A largely helical surface rich in lysine, arginine and glutamine poses an awkward chemical problem. These long, flexible side chains have polar tips and nonpolar stems, and a binder that covers them must make up for the water it displaces. Such a site, on coatomer subunit alpha from Trametes pubescens, was the target of a nanobody. All structures and binding outcomes described here came from computation, and none was measured.

Target sequence: MSREYLLGVTLEIERRRVAQEEPDNVRRSLELAAYFTSCRLQPAHLQIALRSAIGVFAKANNHATAAKFARRLLELNPDPKIVAQARQRIAAGDRNPRNAVEIDYDEFTEFEVCGASFTPIYKGSPAVRCPYTDAAYLPRYKGQLDPLTELTEIGASSAGLPAPRS

Starting nanobody: QVQLVESGGGLVQAGGSLRLSCVVSGSIPSGYTMGWYRQAPGKQRELVAAITNAGITSYVDSVKGRFTISKDNAKKTVYLQMNSLKPEDTADYFCNLDNFDNPYREVWGQGTQVTVSS

Here is the predicted structure of the unmutated complex.
Amino acid sequence: MSREYLLGVTLEIERRRVAQEEPDNVRRSLELAAYFTSCRLQPAHLQIALRSAIGVFAKANNHATAAKFARRLLELNPDPKIVAQARQRIAAGDRNPRNAVEIDYDEFTEFEVCGASFTPIYKGSPAVRCPYTDAAYLPRYKGQLDPLTELTEIGASSAGLPAPRS
Amino acid sequence: QVQLVESGGGLVQAGGSLRLSCVVSGSIPSGYTMGWYRQAPGKQRELVAAITNAGITSYVDSVKGRFTISKDNAKKTVYLQMNSLKPEDTADYFCNLDNFDNPYREVWGQGTQVTVSS
């Protein structure tokens, strides 16, 4: 499983945990759903991420951003049943182009999701990487075990772990 | 626990008509899309027509103008009116309920066979 899929699954597990255990933390649920859509998934799985985000954002009255996710979903040429519902969400955002909940999600700036904090590392901000997964982390996680593998140290050199020398 | 039961399939001559019904039992989610799919022998299941909770419809090109999807909210029933039937419409027809906001769950009916003789 690629790092994008491992990160994506972990984000969605965390989003469900937050929704169940921290129901008042609506901002965090929205952020995790949005970050899931930023993972480089194959089209079928990206559609799942986008549909989940549209639902969470619409429920929170973030109709402007829900409509943007729905437009991205249409670009994937989904099944006609999905097209009909996505267009309904776009129409809702056109009628009410506002977001009730402010979140840390700048859709116009490239970012990677920190694999430990699940927060965005925007292009130009410092980051460190796990040499095995190539997952990005905030610099404060340098030296800790990569939570995705539990085997590798975040920020180890790009030459990697010691290779067997014969 | 949502269940879907199709009915109305059968044998019909080309140019004829059939009306399929899909009755929903259990709790219907607020943000749903219901649709009819079909699967001919040796082919993949394909969407035929869909209708959202708000009544927005969509159709695959091969059935536009011939098939009409509709719903009756009081009866919790979705219909597929199939007119001007062709032999290539022969398939198992399946009702589907999709909770758009929870893509990990879909509900399928058992199917109803439609056979169009030439």

Residues are numbered sequentially along each chain, not by an antibody scheme, and every mutation is in the nanobody. Initially, its three binding loops (CDR1 to CDR3) and nearby framework met the target helix running from Pro80 to Arg89, and CDR3 also reached the target's Ile48 and Arg51.

## Ser58Asp, Asp98Glu and Tyr104Asp

In CDR2, Ser58 grazed the target's Ala84. In CDR3, Asp98 formed salt bridges with the target's Arg51 and Lys81, and Tyr104 lay against its Ile48. The triple mutant came out ahead in the prediction and was carried forward.

The nanobody shifted, bringing Asp58 against the target's Pro80 and Val83. The longer Glu98 kept the salt bridges and added a hydrogen bond to the target's Gln85, while Asp104 had no lasting contact. Extra negative charge plausibly suited this basic surface, but no one mutation could be credited.

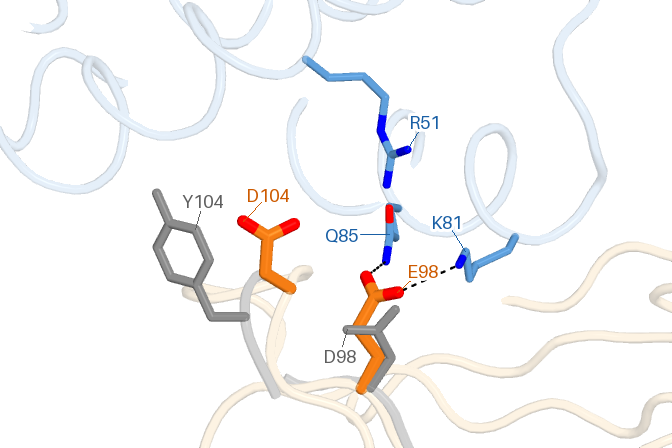
Asp98Glu and Tyr104Asp near target Arg51, Lys81 and Gln85, with the old binder laid onto the new pose, old side chains gray, new ones orange and target residues blue. Dashes in these pictures mark polar contacts in a single prediction; only those that persist from model to model count as bonds in the text.

## Thr52Ile, Asn99Asp and Phe100Trp

Thr52 in CDR2 touched the target's Ala84 and hydrogen-bonded to its Gln88. In CDR3, Asn99 lacked a steady partner and Phe100 rested on the target's Gln85, Gln88 and Arg89. Together, the mutations were predicted to weaken binding greatly. No reliable pose emerged, so the lost hydroxyl and the bulkier ring were only possible causes.

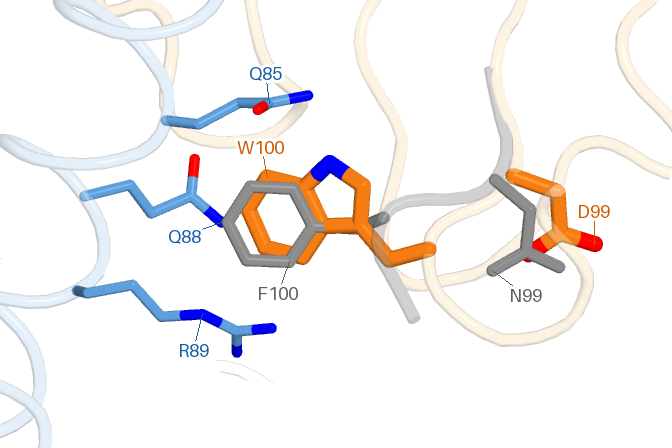
Phe100Trp and Asn99Asp, overlaid on the earlier pose, with target Gln85, Gln88 and Arg89.

## Thr57Ala and Phe100Met

Thr57 in CDR2 skimmed the target's Ala84 and Arg87, and Phe100 lay across its Gln85, Gln88 and Arg89. This mutant was predicted to bind better and became the best design so far.

Ala57 stayed peripheral. Met100 kept the ring's partners and added a backbone hydrogen bond to the target's Arg89. A flexible side chain may have fitted better among those long stems, although the mutations were not tested separately.

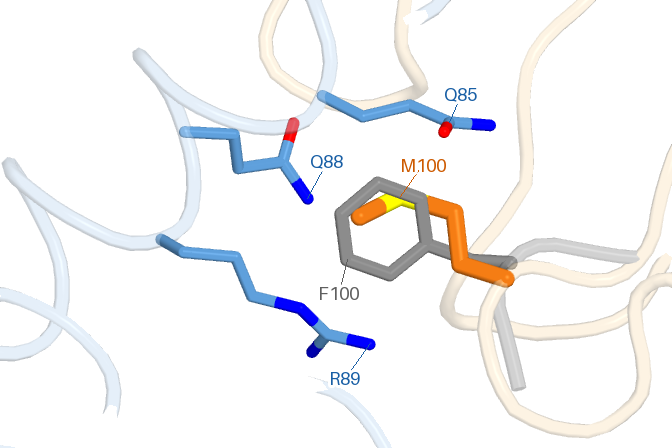
Phe100Met with target Gln85, Gln88 and Arg89.

## Gly31Ile

Gly31 in CDR1 had no persistent target contact. Isoleucine was predicted to improve binding and was kept.

It only brushed the target's Gln88 and Arg89, but the nanobody's Asp101 now met the target's Lys59, forming a backbone hydrogen bond, while Glu98 lost some packing against the target's Lys81. The benefit may have been indirect, since replacing glycine restricts a loop's movement.

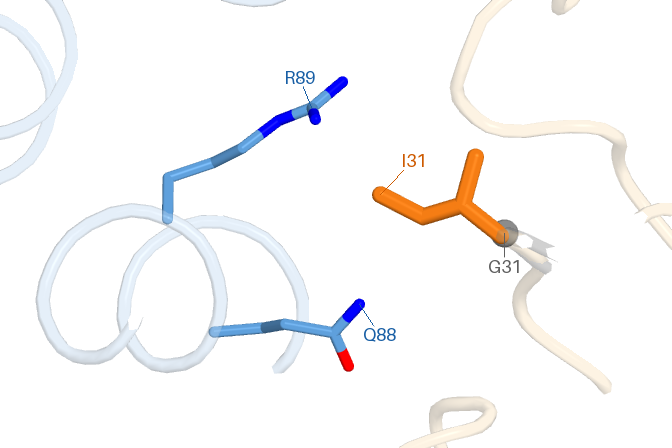
Gly31Ile with target Gln88 and Arg89.

## Tyr59Pro

Tyr59 in CDR2 made glancing contact with the target's Pro80. Proline came out far behind in the prediction. The faint contact persisted and offered no explanation, but proline's restricted backbone may have distorted the strand carrying Asp58.

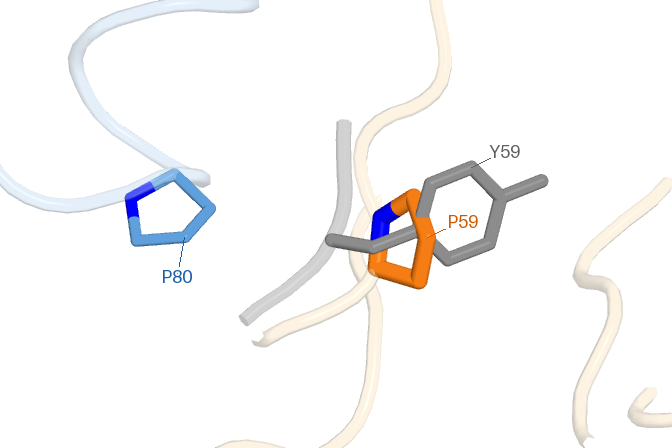
Tyr59Pro with target Pro80.

## Ile31Val, Tyr59His and Glu98Asp

Ile31 grazed the target's Gln88 and Arg89, and Tyr59 its Pro80. Glu98 now bridged to the target's Lys81 and hydrogen-bonded to its Gln85. This combination was predicted to impair binding.

Val31 and His59 kept the light contacts. Asp98 held the salt bridge but lost the hydrogen bond, perhaps through shorter reach, and Asp58 left the target's Val83. The cost could not be divided among the mutations.

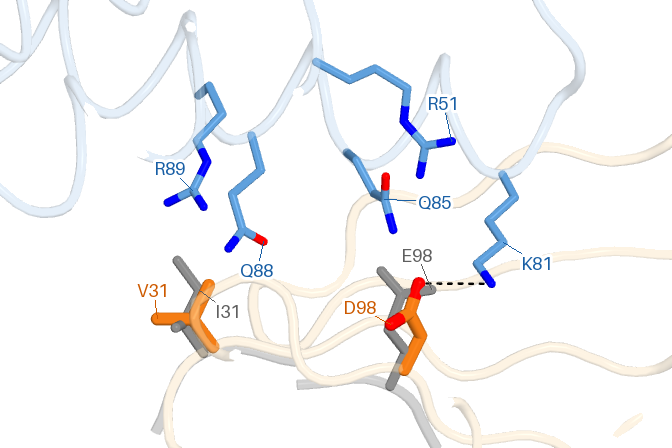
Glu98Asp and Ile31Val with target Arg51, Lys81, Gln85, Gln88 and Arg89.

## Thr33Asn, Tyr59Val and Met100Glu

Thr33 in CDR1 sat against the target's Lys81 and Gln85, hydrogen-bonding to the latter. Tyr59 skimmed the target's Pro80, and Met100 covered its Gln85 and Arg89. The mutant was predicted to bind far worse and had no dependable pose. Asparagine and glutamate may have been too polar for these packed positions.

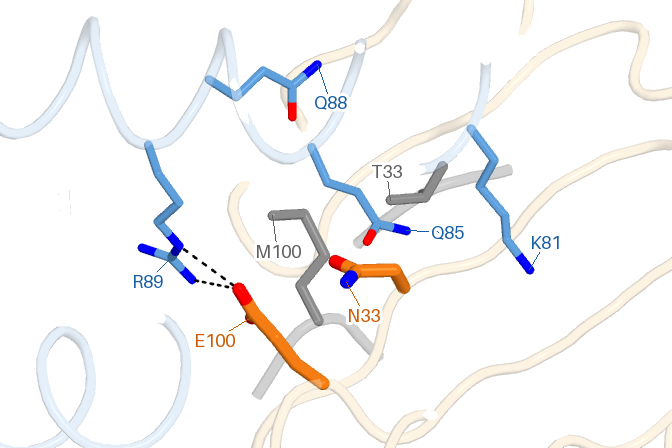
Met100Glu and Thr33Asn with target Lys81, Gln85, Gln88 and Arg89.

## Ala50Ile, Ile56Asp and Asp58Arg

Along CDR2, Ala50 touched the target's Lys81, Ile56 its Ala84, Arg87 and Gln88, and Asp58 its Pro80 and Val83. Predicted binding weakened sharply, and the nanobody could not be placed with confidence. Crowding, lost hydrophobic packing and a positive charge facing a basic helix could each have contributed.

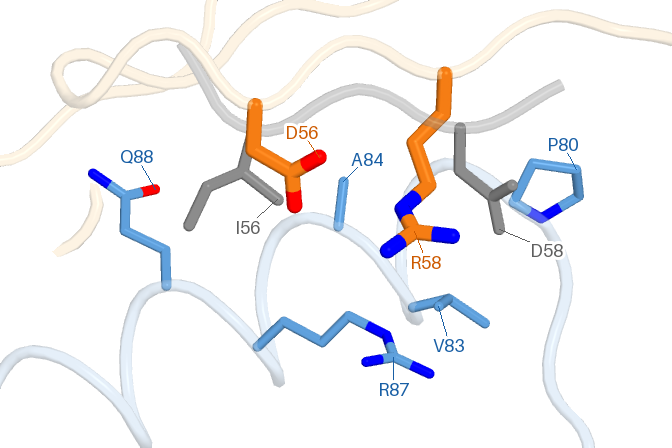
Asp58Arg and Ile56Asp with target Pro80, Val83, Ala84, Arg87 and Gln88.

## Asp58His

Here Asp58, lying against the target's Pro80 and Val83, was changed alone. Histidine was predicted to impair binding severely, leaving no trustworthy pose. The larger ring, the missing negative charge or both may have been responsible.

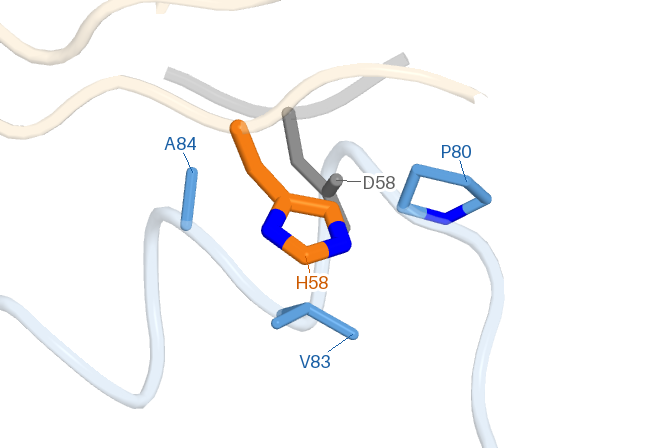
Asp58His with target Pro80, Val83 and Ala84.

## Asp58Val

Valine next replaced the same aspartate beside the target's Pro80 and Val83. It came out behind in the prediction.

Val58 touched the target's Pro80 and Ala84, while the nanobody's Thr52 and Val60 lost packing contacts. Nonpolar neighbours thus did not guarantee a preference for a nonpolar residue. Aspartate's charge may have helped at a distance, as it formed no salt bridge.

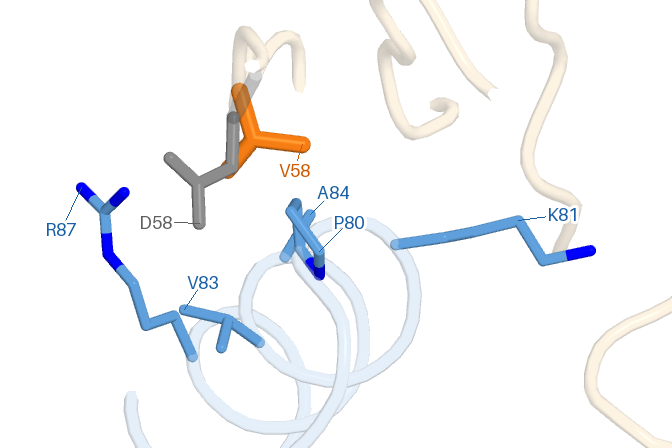
Asp58Val with target Pro80, Lys81, Val83, Ala84 and Arg87.

## Asp58Ile, Met100Gln and Asp101Glu

Asp58 met the target's Pro80 and Val83, and Met100 its Gln85 and Arg89. Asp101 in CDR3 contacted the target's Lys59 and formed a salt bridge with its Arg89. The prediction put this mutant far behind.

In a shifted pose, Ile58 touched the target's Lys81 and Ala84, Gln100 kept only its Gln85, and Glu101 bridged to its Lys59 instead. The nanobody's Leu47 and Val60 left the target's Pro80. New contacts apparently did not repay a loosened hold on both ends of the helix.

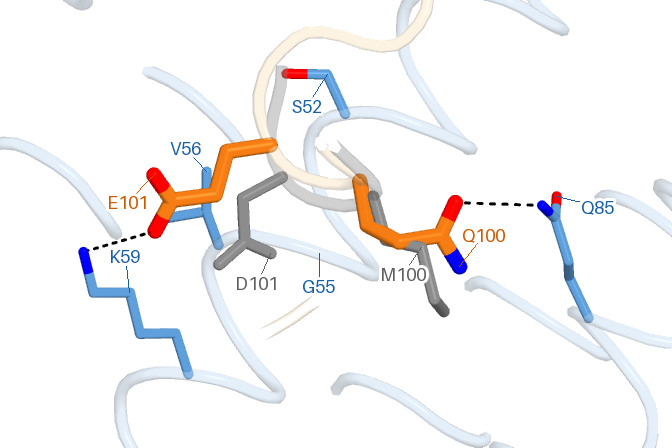
Asp101Glu and Met100Gln near target Ser52, Gly55, Val56, Lys59 and Gln85, with the old binder laid onto the new pose.

## Asp58Ser and Met100Phe

Starting residues replaced Asp58, beside the target's Pro80 and Val83, and Met100, beside its Gln85 and Arg89. This double reversion was predicted to bind much worse.

Ser58 made only faint contacts. Phe100 lay against the target's Arg51, Ile54 and Gln85, away from its Arg89, and Asp101 lost the target's Lys59. At least one of the replaced residues therefore seemed important.

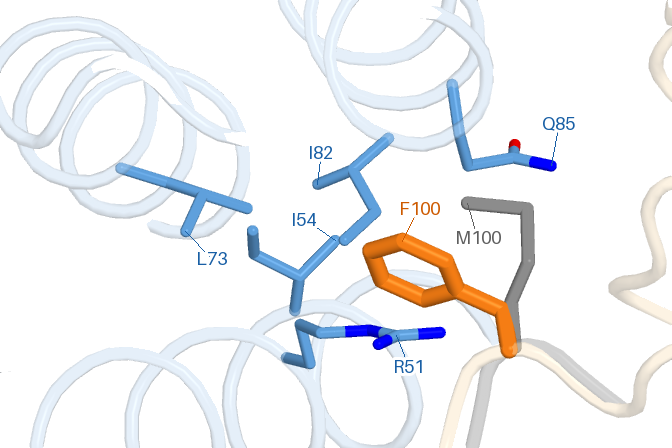
Met100Phe near target Arg51, Ile54, Leu73, Ile82 and Gln85, with the old binder laid onto the new pose.

## Thr33Ser and Asp58Asn

Thr33 touched the target's Lys81 and hydrogen-bonded to its Gln85, while Asp58 rested on its Pro80 and Val83. Though conservative, the pair was predicted to weaken binding greatly.

Ser33 still touched the target's Gln85 but lost both the hydrogen bond and the Lys81 contact. Asn58 hydrogen-bonded to the backbone of the target's Pro80 and left its Val83. Threonine's methyl group, aspartate's charge or both probably mattered.

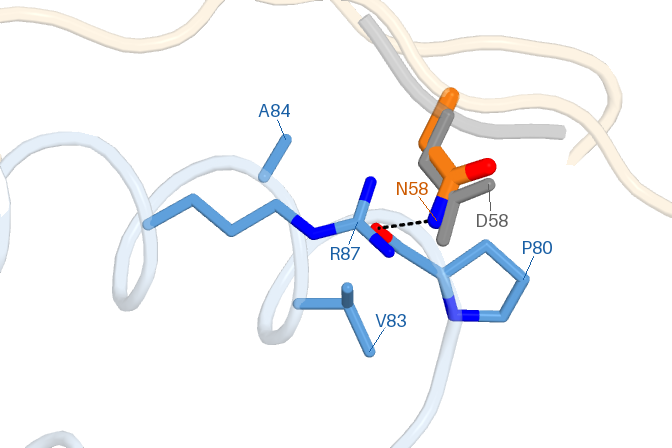
Asp58Asn with target Pro80, Val83, Ala84 and Arg87.

## Glu98Phe

Glu98 paired with the target's Lys81 and hydrogen-bonded to its Gln85. Phenylalanine came out far behind in the prediction. In a different pose, the ring lay against the target's Lys81, Ile82 and Gln85, with a backbone hydrogen bond to the last. These contacts apparently could not replace the salt bridge.

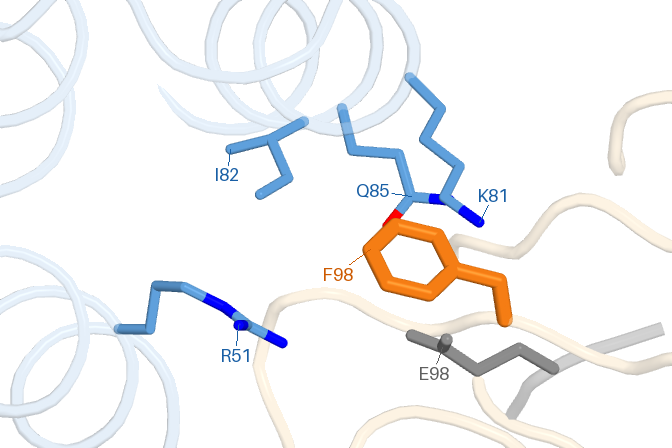
Glu98Phe with target Arg51, Lys81, Ile82 and Gln85.

## Ala54Gln

Ala54 in CDR2 touched the target's Gln88 and made a backbone hydrogen bond to it. Glutamine left predicted binding about the same and was not adopted. The packing survived without the hydrogen bond, suggesting some tolerance here.

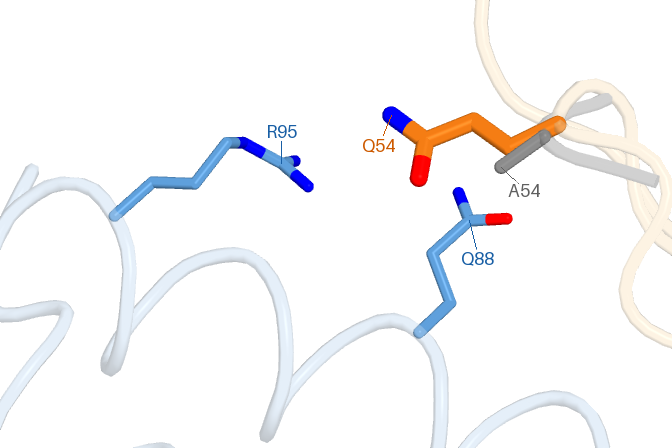
Ala54Gln with target Gln88 and Arg95.

## Thr33Trp

Thr33 nestled against the target's Lys81 and Gln85, hydrogen-bonding to the glutamine. With tryptophan, the nanobody was predicted to bind far worse, and no convincing pose was found. The large ring probably did not fit the space threonine had filled.

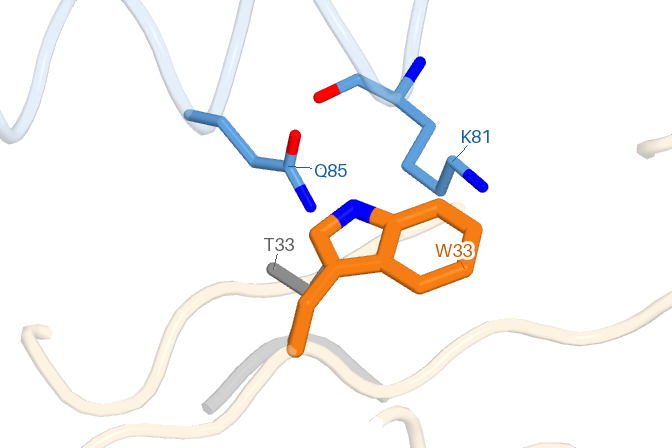
Thr33Trp, overlaid on the earlier pose, with target Lys81 and Gln85.

## Tyr59Phe

Tyr59 lightly touched the target's Pro80. Phenylalanine came out roughly level in the prediction and was not kept. The same slight contact remained, so the hydroxyl appeared dispensable.

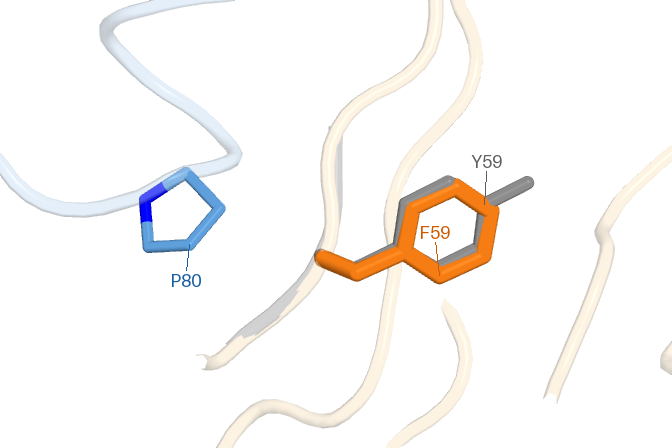
Tyr59Phe with target Pro80.

## What the predictions favored

The best design overall carried Gly31Ile, Thr57Ala, Ser58Asp, Asp98Glu, Phe100Met and Tyr104Asp. It was predicted to bind far better than the starting nanobody, with moderate confidence in the modelled interface.

Final nanobody: QVQLVESGGGLVQAGGSLRLSCVVSGSIPSIYTMGWYRQAPGKQRELVAAITNAGIADYVDSVKGRFTISKDNAKKTVYLQMNSLKPEDTADYFCNLENMDNPDREVWGQGTQVTVSS

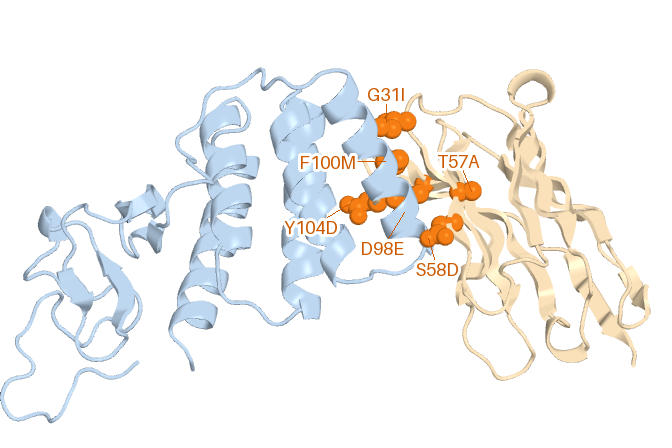
The final complex, with the target pale blue, the nanobody pale orange and side chains differing from the start shown as orange spheres.

The predictions favored a binder that followed the target helix from Pro80 to Arg89 and offered it negative charge. On the nanobody, this meant aspartate at 58, glutamate at 98 reaching the target's Lys81 and Gln85, and aspartate at 101 meeting its Lys59 and Arg89. Compact threonines at 33 and 52 combined packing with hydrogen bonds to the target's glutamines. Nonpolar Ile56 and flexible Met100 covered long side-chain stems, and Leu47 and Val60 covered the target's Pro80. The support for positions 52, 56, 100 and 101 came from contacts and combined mutations only.

At the nanobody's periphery, the predictions preferred isoleucine to glycine at 31 and tolerated glutamine at 54 and phenylalanine at 59. They disfavored great bulk at 33, proline at 59, an aromatic ring in place of the acid at 98, and every mutant that gave up the aspartate at 58.